Target: DUF4252 domain-containing protein

Target sequence: MKKLLLLLFLIPASLLASGKKTPPAAVSFHMEGSAAEAPKFARKVNTLAGERYFRKVPEISSKDIVAFSPFPASDDRTYGIVFKLNPQASRRLQAATTMNTDKLLLALVNGQALGVVRIDKPVTDGLLVIWSGVQLKEIKLYDQIAPRIGEDQKAWKKRLKEEKKKK

Starting minibinder: MNEKFEKEFEEFEKVVKKKGLSRHEALGIAMDIYEKLMKELDLDEEDYEDLMFLFADMLKLIAKSGEFPDYRFRSA

Structure prediction before any mutation:
């Protein structure tokens, strides 16, 4: 019983997938730039740490993602998400983070800034995280475009099919 | 969380509480644990679900540990 409850809590996508053909939620990660690049190549974002500038061309976007894992955020109201990248995007991210230590990566979901992470060292494992602020509706959209981490393609397709039946 | 992976979670808790470990470093360790168990165990459907819960619990613990995770925004 507890395992079924926790599974439903962690993977509520089956309840949200009302069968609507919603476009996948866009996700993109943008490297911090400089004020000199604005407004043409960077945008200003007001953060709790002050004004920062993020490049308009993303380093990583939705097309680079091959799997994801949602988790309850520490605020108990929203979710975080881990994204796993394809090999080419992983190499691109490693190069970008190597060149940009101590800079910020901005995460946008559906055009909304959800958070930043600081690059403390190069990212070599092809993983990117949004630690909070993701809503259940976005998780359900990501289920339409990628499996959960560790879930094979057959299991993913079966789960999506079962979600449609429950409508 | 079930008792099947309680040892793994407890060992991971020690990792998360260790000073000097970034969140991404903790994430890498959680992923290594998850992938190792996935490969080494002869998993049935119940074991697979238990592993997914273990992974989610490890991530939640990282998110709750000590440091603020991000530079939060104020919406314009």
């Amino acid at each position: 019983m507890k395992k079924l409850l926790l599974l439903l809590f962690l993977i509520p996508a089956s309840l949200l997938a009302s069968g609507k053909k919603t476009p996948p939620a866009a996700v993109s990660f943008h490297m911090e730039g400089s004020a000199a690049e604005a407004p043409k190549f960077a945008r200003k974002v007001n953060t709790l740490a002050g004004e920062r500038y993020f490049r308009k061309v993303p380093e990583i976007s939705s097309k680079d993602i091959v799997a994801f894992s949602p988790f309850p955020a520490s605020d108990d109201r929203t979710y975080g998400i881990v994204f796993k990248l394809n090999p080419q995007a992983s190499r691109r991210l490693q190069a970008a983070t190597t060149m940009n230590t101590d800079k910020l990566l901005l995460a946008l979901v559906n055009g909304q800034a959800l958070g930043v992470v600081r690059i403390d060292k190069p990212v070599t494992d092809g993983l990117l995280v949004i630690w909070s602020g993701v809503q259940l509706k976005e998780i359900k959209l990501y289920d339409q475009i990628a499996p959960r981490i560790g879930e094979d393609q057959k299991a993913w397709k079966k789960r999506l099919k079962e979600e449609k039946k429950k409508k | 969380m079930n008792e099947k992976f309680e040892k793994e979670f407890e060992e991971f808790e020690k990792v998360v509480k260790k000073k000097g470990l970034s969140r991404h470093e903790a994430l890498g360790i959680a992923m290594d644990i998850y992938e190792k168990l996935m490969k080494e165990l002869d998993l049935d459907e119940e074991d697979y679900e238990d592993l997914m819960f273990l992974f989610a619990d490890m991530l939640k613990l990282i998110a709750k540990s000590g440091e603020f995770p991000d530079y939060r925004f104020r919406s314009a």

Nothing here was measured: all structures and all effects on binding are computed predictions.

## Step 1: R23H + F53Y + I62L

Does R23H + F53Y + I62L increase binding to the target, decrease it, or leave it unchanged?

Prediction: Decreased.

In the starting design, binder R23 on helix 2 and I62 on helix 3 both rest against target W131. L62 keeps that contact, but the shorter H23 loses it and only grazes target D120. Position 53 has no lasting contact either way. The binder shifts, and its L59 leaves target V82. Less cover for W131 may contribute, but the three edits cannot be separated. The starting design remains the baseline.

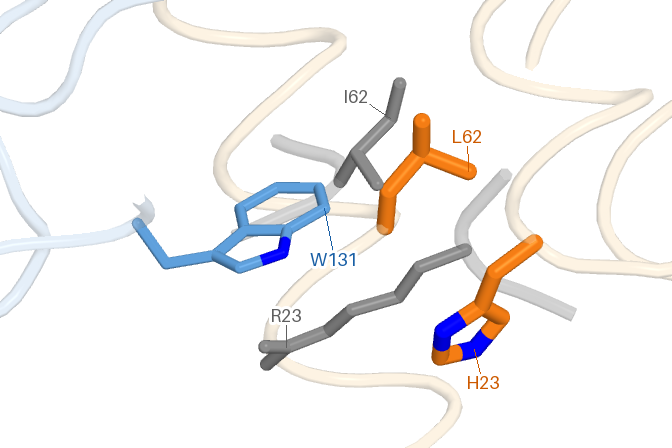
Binder edits I62L and R23H beside target W131, with old side chains in gray, new ones in orange and target residues in blue. Here and below, any dashes link polar atoms that lie close in one sampled model; only those that persist from model to model count as bonds in the text.

## Step 2: R23M + A63I + Y71V

Is R23M + A63I + Y71V a good idea or a bad idea for binding?

Prediction: A bad idea; binding is expected to drop.

Binder R23 and A63 flank target W131, while Y71, in the binder's tail loop, lies against target A49, L104, V116 and R118. Valine probably cannot span the same patch as tyrosine. The edited binder has no reliable modelled placement, however, so its contacts cannot show which edit matters. The baseline stays.

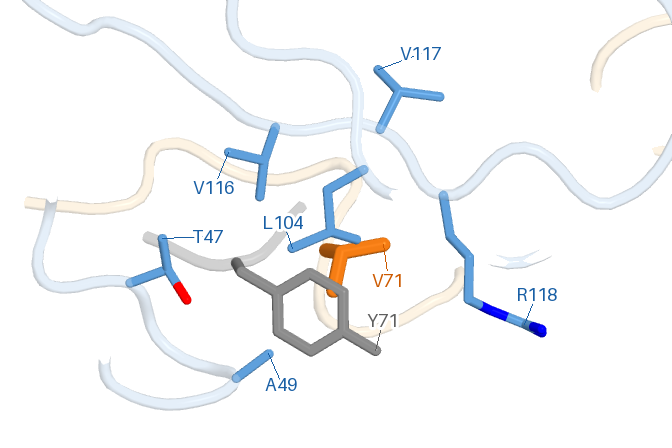
Binder edit Y71V with target A49, L104, V116 and R118.

## Step 3: A63H

What does A63H mean for target engagement?

Prediction: Probably stronger engagement.

Binder A63, on helix 3, touches only target W131. Histidine keeps that contact, reaches target A73 and S74, and hydrogen bonds to both the backbone and side chain of S74. Binder K60 also settles against S74. A ring with polar nitrogens seems well suited to a spot between an aromatic side chain and a polar loop. A63H enters the baseline.

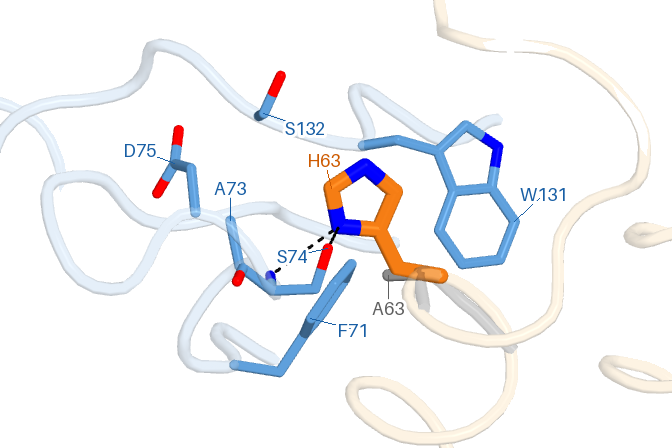
Binder edit A63H with target A73, S74 and W131.

## Step 4: H24Q + F55H + F73I

With H24Q + F55H + F73I, is binding increased, decreased or unchanged?

Prediction: Decreased.

Binder H24, on helix 2, lies against target V123, D125 and L127 and hydrogen bonds to D125. Glutamine keeps the bond and adds one to the L127 backbone, but packs only against V123. On helix 3, H55 adds a hydrogen bond to target S69. In the tail, I73 loses the phenylalanine's contacts with target T47, L106 and V116. The new bonds apparently do not repay the lost packing, and the edits are dropped.

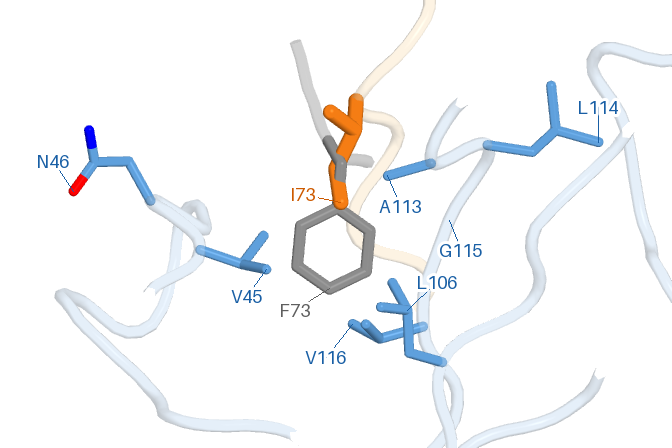
Binder edit F73I with target V45, L106, A113, G115 and V116.

## Step 5: L59M

Would L59M be a good or a bad move for binding?

Prediction: A bad move; modelled affinity falls.

Binder L59, on helix 3, sits against target F71 and V82. Methionine keeps F71 but trades V82 for W131. The binder shifts, gaining a salt bridge from its E35 to target K84 but losing a hydrogen bond from its Y48 to the target E151 backbone. Both side chains are hydrophobic, so the longer, unbranched shape is the likely difficulty. The baseline keeps L59.

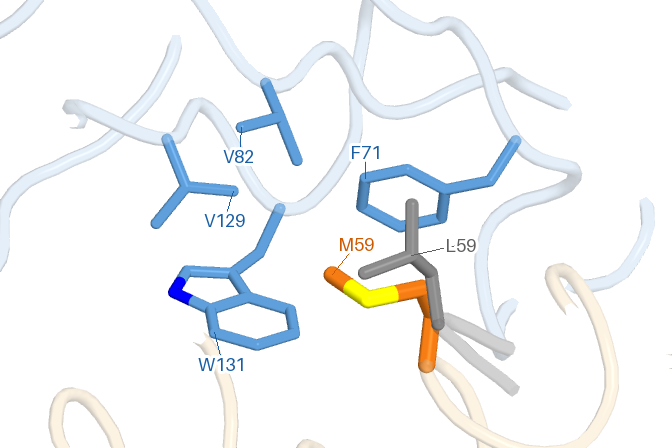
Binder edit L59M with target F71, V82 and W131.

## Step 6: E25W + L27M + D70M

How does E25W + L27M + D70M affect engagement of the target?

Prediction: Probably much weaker engagement.

On helix 2, binder E25 forms a salt bridge with target K121, and L27 fits against target V82 and L127. D70, in the tail, only brushes target W131 and S132. Tryptophan cannot supply the charge for that bridge, and methionine reshapes a hydrophobic contact. Either could be costly, but the binder finds no dependable position from which to judge. None of these edits is kept.

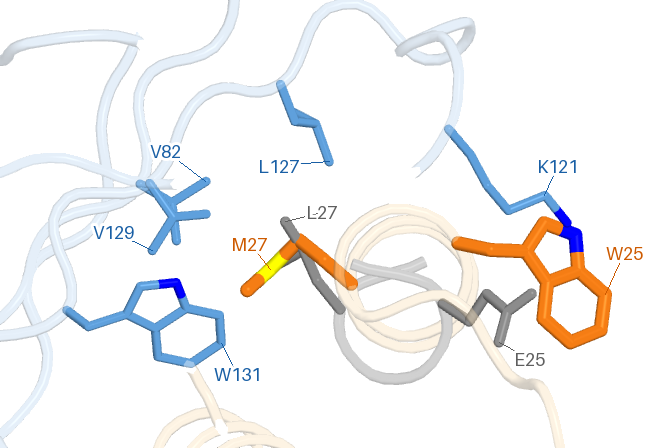
Binder edits L27M and E25W with target V82, K121 and L127.

## Step 7: E25D

Classify the effect of E25D on binding: increased, decreased or unchanged?

Prediction: Essentially unchanged.

Aspartate is one carbon shorter than glutamate, yet binder D25 still forms the salt bridge with target K121. The flexible lysine can presumably meet either acid, suggesting that charge matters more here than length. The baseline retains E25.

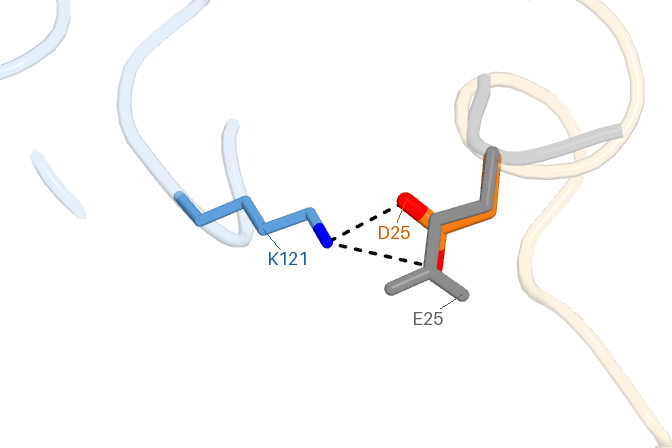
Binder edit E25D beside target K121.

## Step 8: F53Y + A56Y + L59V

F53Y + A56Y + L59V: good idea or bad idea?

Prediction: A good idea; computed affinity rises.

All three lie on binder helix 3. Y56 extends the alanine's contact with target F71 to P72, a natural partner for an aromatic ring. The smaller V59 keeps F71 and gives up V82, while Y53 makes no stable contact. As the binder shifts, its L27 exchanges target L127 for V129 and W131, and its E35 pairs with target K84, although its Y34 loses a hydrogen bond to the I149 backbone.

Enlarging one side chain while trimming its neighbor may improve the fit around F71, but no edit is tested alone. All three join the baseline.

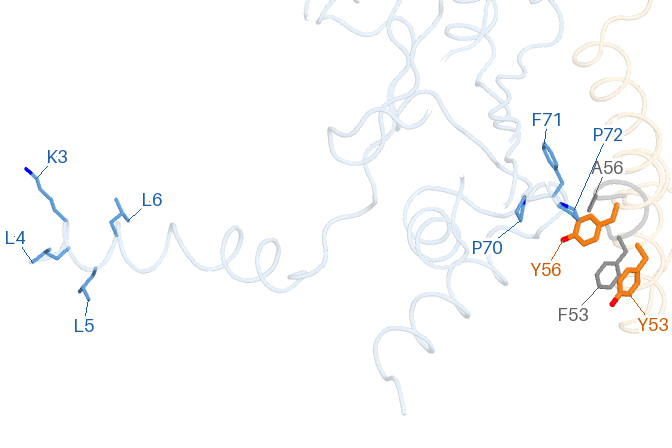
Binder edits A56Y and F53Y, with target residues including P70, F71 and P72.

## Step 9: F55W

Predict the consequence of F55W for target engagement: what happens?

Prediction: Probably no real change in engagement.

Binder F55 now only skims target S69, P70 and F71. Tryptophan packs against S69, F71 and V82 and hydrogen bonds to S69 and the P70 backbone. These contacts look useful and do not explain the flat result; a busier interface need not be a better one. F55 stays in the baseline.

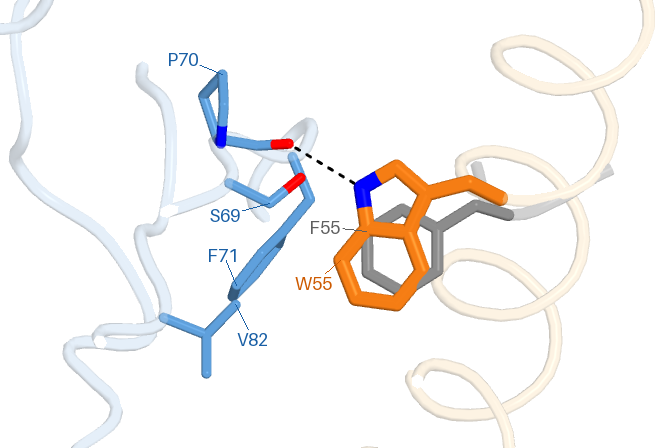
Binder edit F55W with target S69, P70, F71 and V82.

## Step 10: R23V + L27F + E35D

Does binding rise, fall or hold with R23V + L27F + E35D?

Prediction: It falls sharply.

These edits alter three contacts along helix 2: binder R23 with target W131, L27 with target V82, V129 and W131, and E35 with target K84 and I149. Valine and aspartate shorten the reach, while phenylalanine may crowd the hydrophobic patch. No convincing complex emerges, so these remain guesses. The baseline is unchanged.

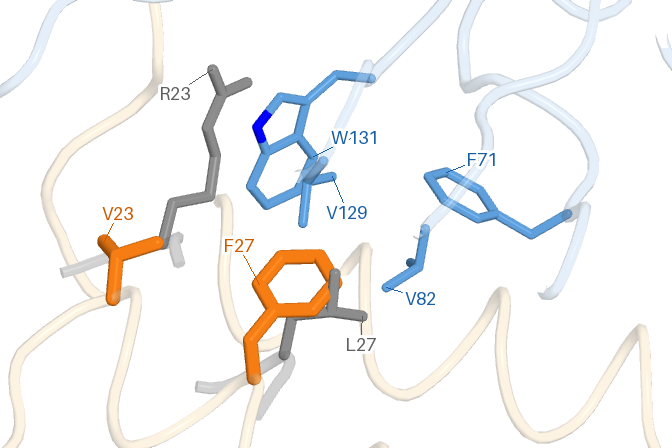
Binder edits L27F and R23V with target V82, V129 and W131.

## Step 11: G20W + H24Y + I62W

Is G20W + H24Y + I62W good or bad for binding?

Prediction: Very bad; binding is expected to drop steeply.

Binder G20 sits in the loop before helix 2, just touching target K121. H24 bonds to target D125 beside V123 and L127, and I62 meets target W131. Each edit adds bulk, and replacing glycine also restricts the loop's backbone. Crowding is plausible, though the model cannot place this binder with confidence. The edits are discarded.

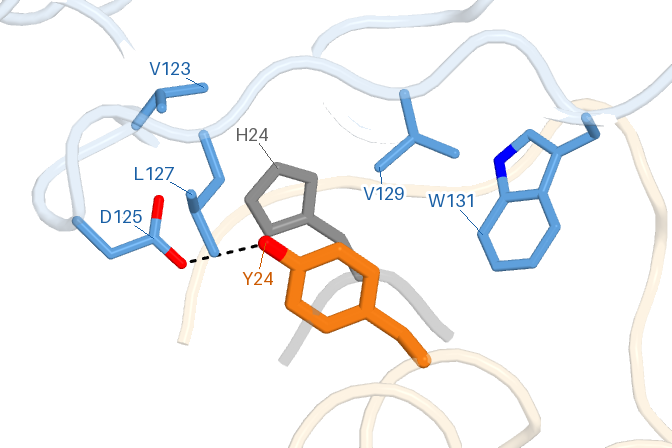
Binder edit H24Y with target V123, D125 and L127.

## Step 12: V59T

What is the likely consequence of V59T for engagement?

Prediction: Engagement probably stays about the same.

Threonine has nearly the shape of valine, with a hydroxyl replacing a methyl. It keeps the contact with target F71, which binder L27 and H63 now also touch. Together with step 5, this suggests that position 59 is more sensitive to shape than to a little polarity. The baseline keeps V59.

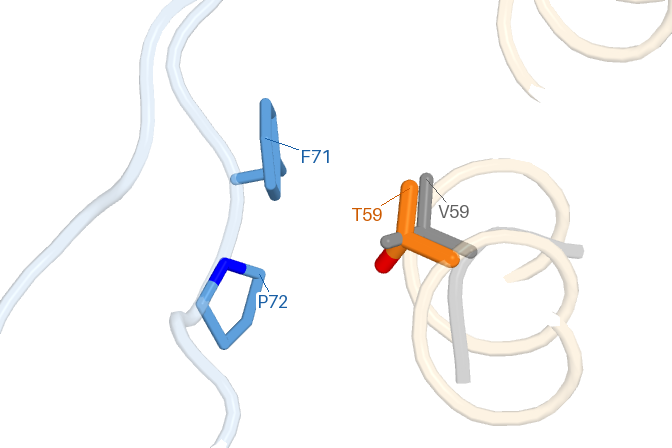
Binder edit V59T with target F71 and P72.

## Step 13: M31I + Y71Q + A76L

Is binding increased, decreased or unchanged by M31I + Y71Q + A76L?

Prediction: Increased.

On helix 2, binder M31 touches target I149; the branched I31 reaches both I149 and V82. In the tail, Y71 has already lost its original patch and only grazes target L48, so little is given up when Q71 makes no lasting contact. L76 just brushes target A113. Better hydrophobic packing at position 31 is a plausible explanation, but it is not isolated. All three edits are carried forward.

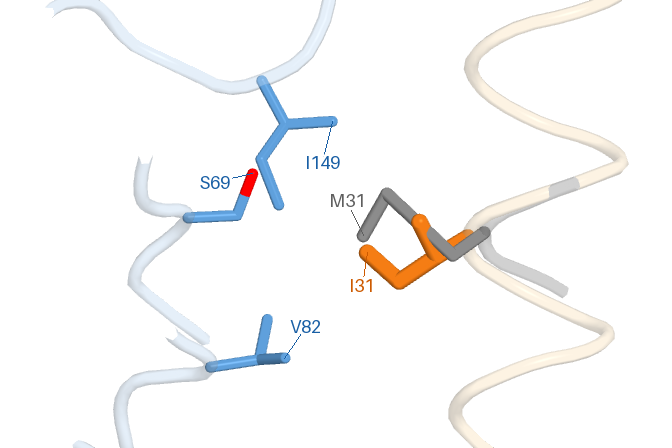
Binder edit M31I with target S69, V82 and I149.

## Step 14: H24Q + E25D + M38R

Is H24Q + E25D + M38R a good idea for binding, or a bad one?

Prediction: A bad one; modelled binding drops.

Binder Q24 hydrogen bonds to target D125 and the L127 backbone, but loses the histidine's packing on V123 and L127. D25 keeps the salt bridge to target K121 without packing against it, and binder G20 loses its backbone hydrogen bond to that lysine. Farther along helix 2, R38 keeps target G150 and adds E151. Since E25D alone was neutral on an earlier baseline, suspicion falls more on the other two. The baseline stands.

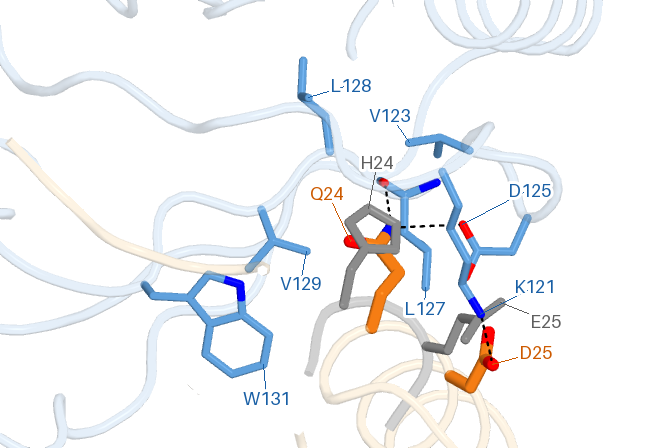
Binder edits H24Q and E25D with target K121, V123, D125 and L127.

## Step 15: R23M + H24Q + M38R

What should R23M + H24Q + M38R do to target engagement?

Prediction: Probably far weaker engagement.

Binder M23 still touches target W131, and R38 still touches target G150, but Q24 holds only a hydrogen bond to the target L127 backbone. The binder shifts, losing bonds from its G20 to target K121 and from its H63 to the target P72 backbone. Step 14 shares two of these edits and suffers less, hinting that R23M adds to the damage, perhaps because arginine's charged end suits W131 better. The edits are not kept.

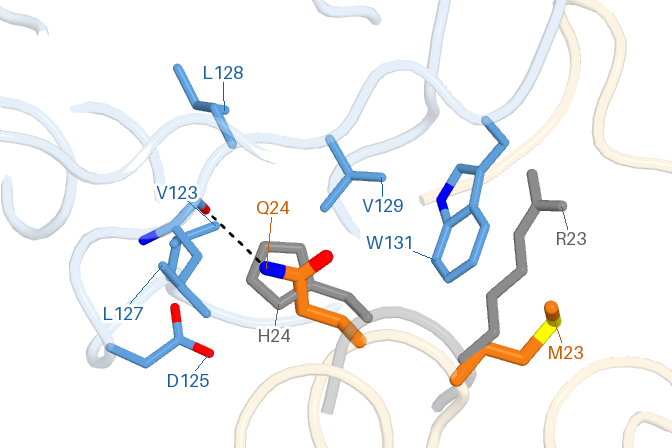
Binder edits H24Q and R23M with target V123, D125, L127 and W131.

## What this target wants

The best design comes from step 13 and carries M31I + F53Y + A56Y + L59V + A63H + Y71Q + A76L. It is predicted to bind far better than the start, with a confidently modelled interface.

Final minibinder: MNEKFEKEFEEFEKVVKKKGLSRHEALGIAIDIYEKLMKELDLDEEDYEDLMYLFYDMVKLIHKSGEFPDQRFRSL

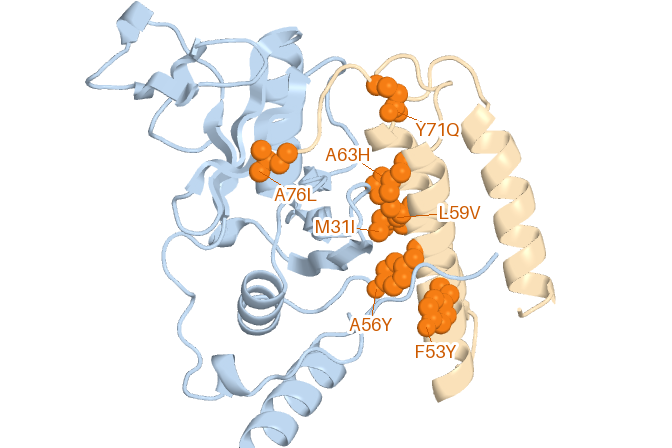
The final complex, with the target in pale blue, the binder in pale orange and side chains that differ from the start as orange spheres.

The predictions favor two helices covering target F71, V82, V129, W131 and I149. On the binder, that means medium-sized aliphatic residues at L27, I31 and I62, an aromatic Y56 against target F71 and P72, and a compact valine or threonine at 59. Binder M38 covers target G150, while the tail contributes little beyond R74 against target L48.

Around this core, they favor binder H63, which touches target W131 and bonds to the loop at P72 and S74; it is the only edit shown to help on its own. Binder R23 rests on target W131, H24 combines packing with a bond to target D125, and G20 bonds through its backbone to target K121. Acids at binder 25 and 35 pair with target K121 and K84.

The predictions argue against methionine at 59 and, less directly, against replacing R23, H24 or L27 or adding bulk at 20 and 62, since those edits fail only in combinations. Extra hydrogen bonds bring no clear predicted gain at position 55, and they appear a poor trade when they cost packing.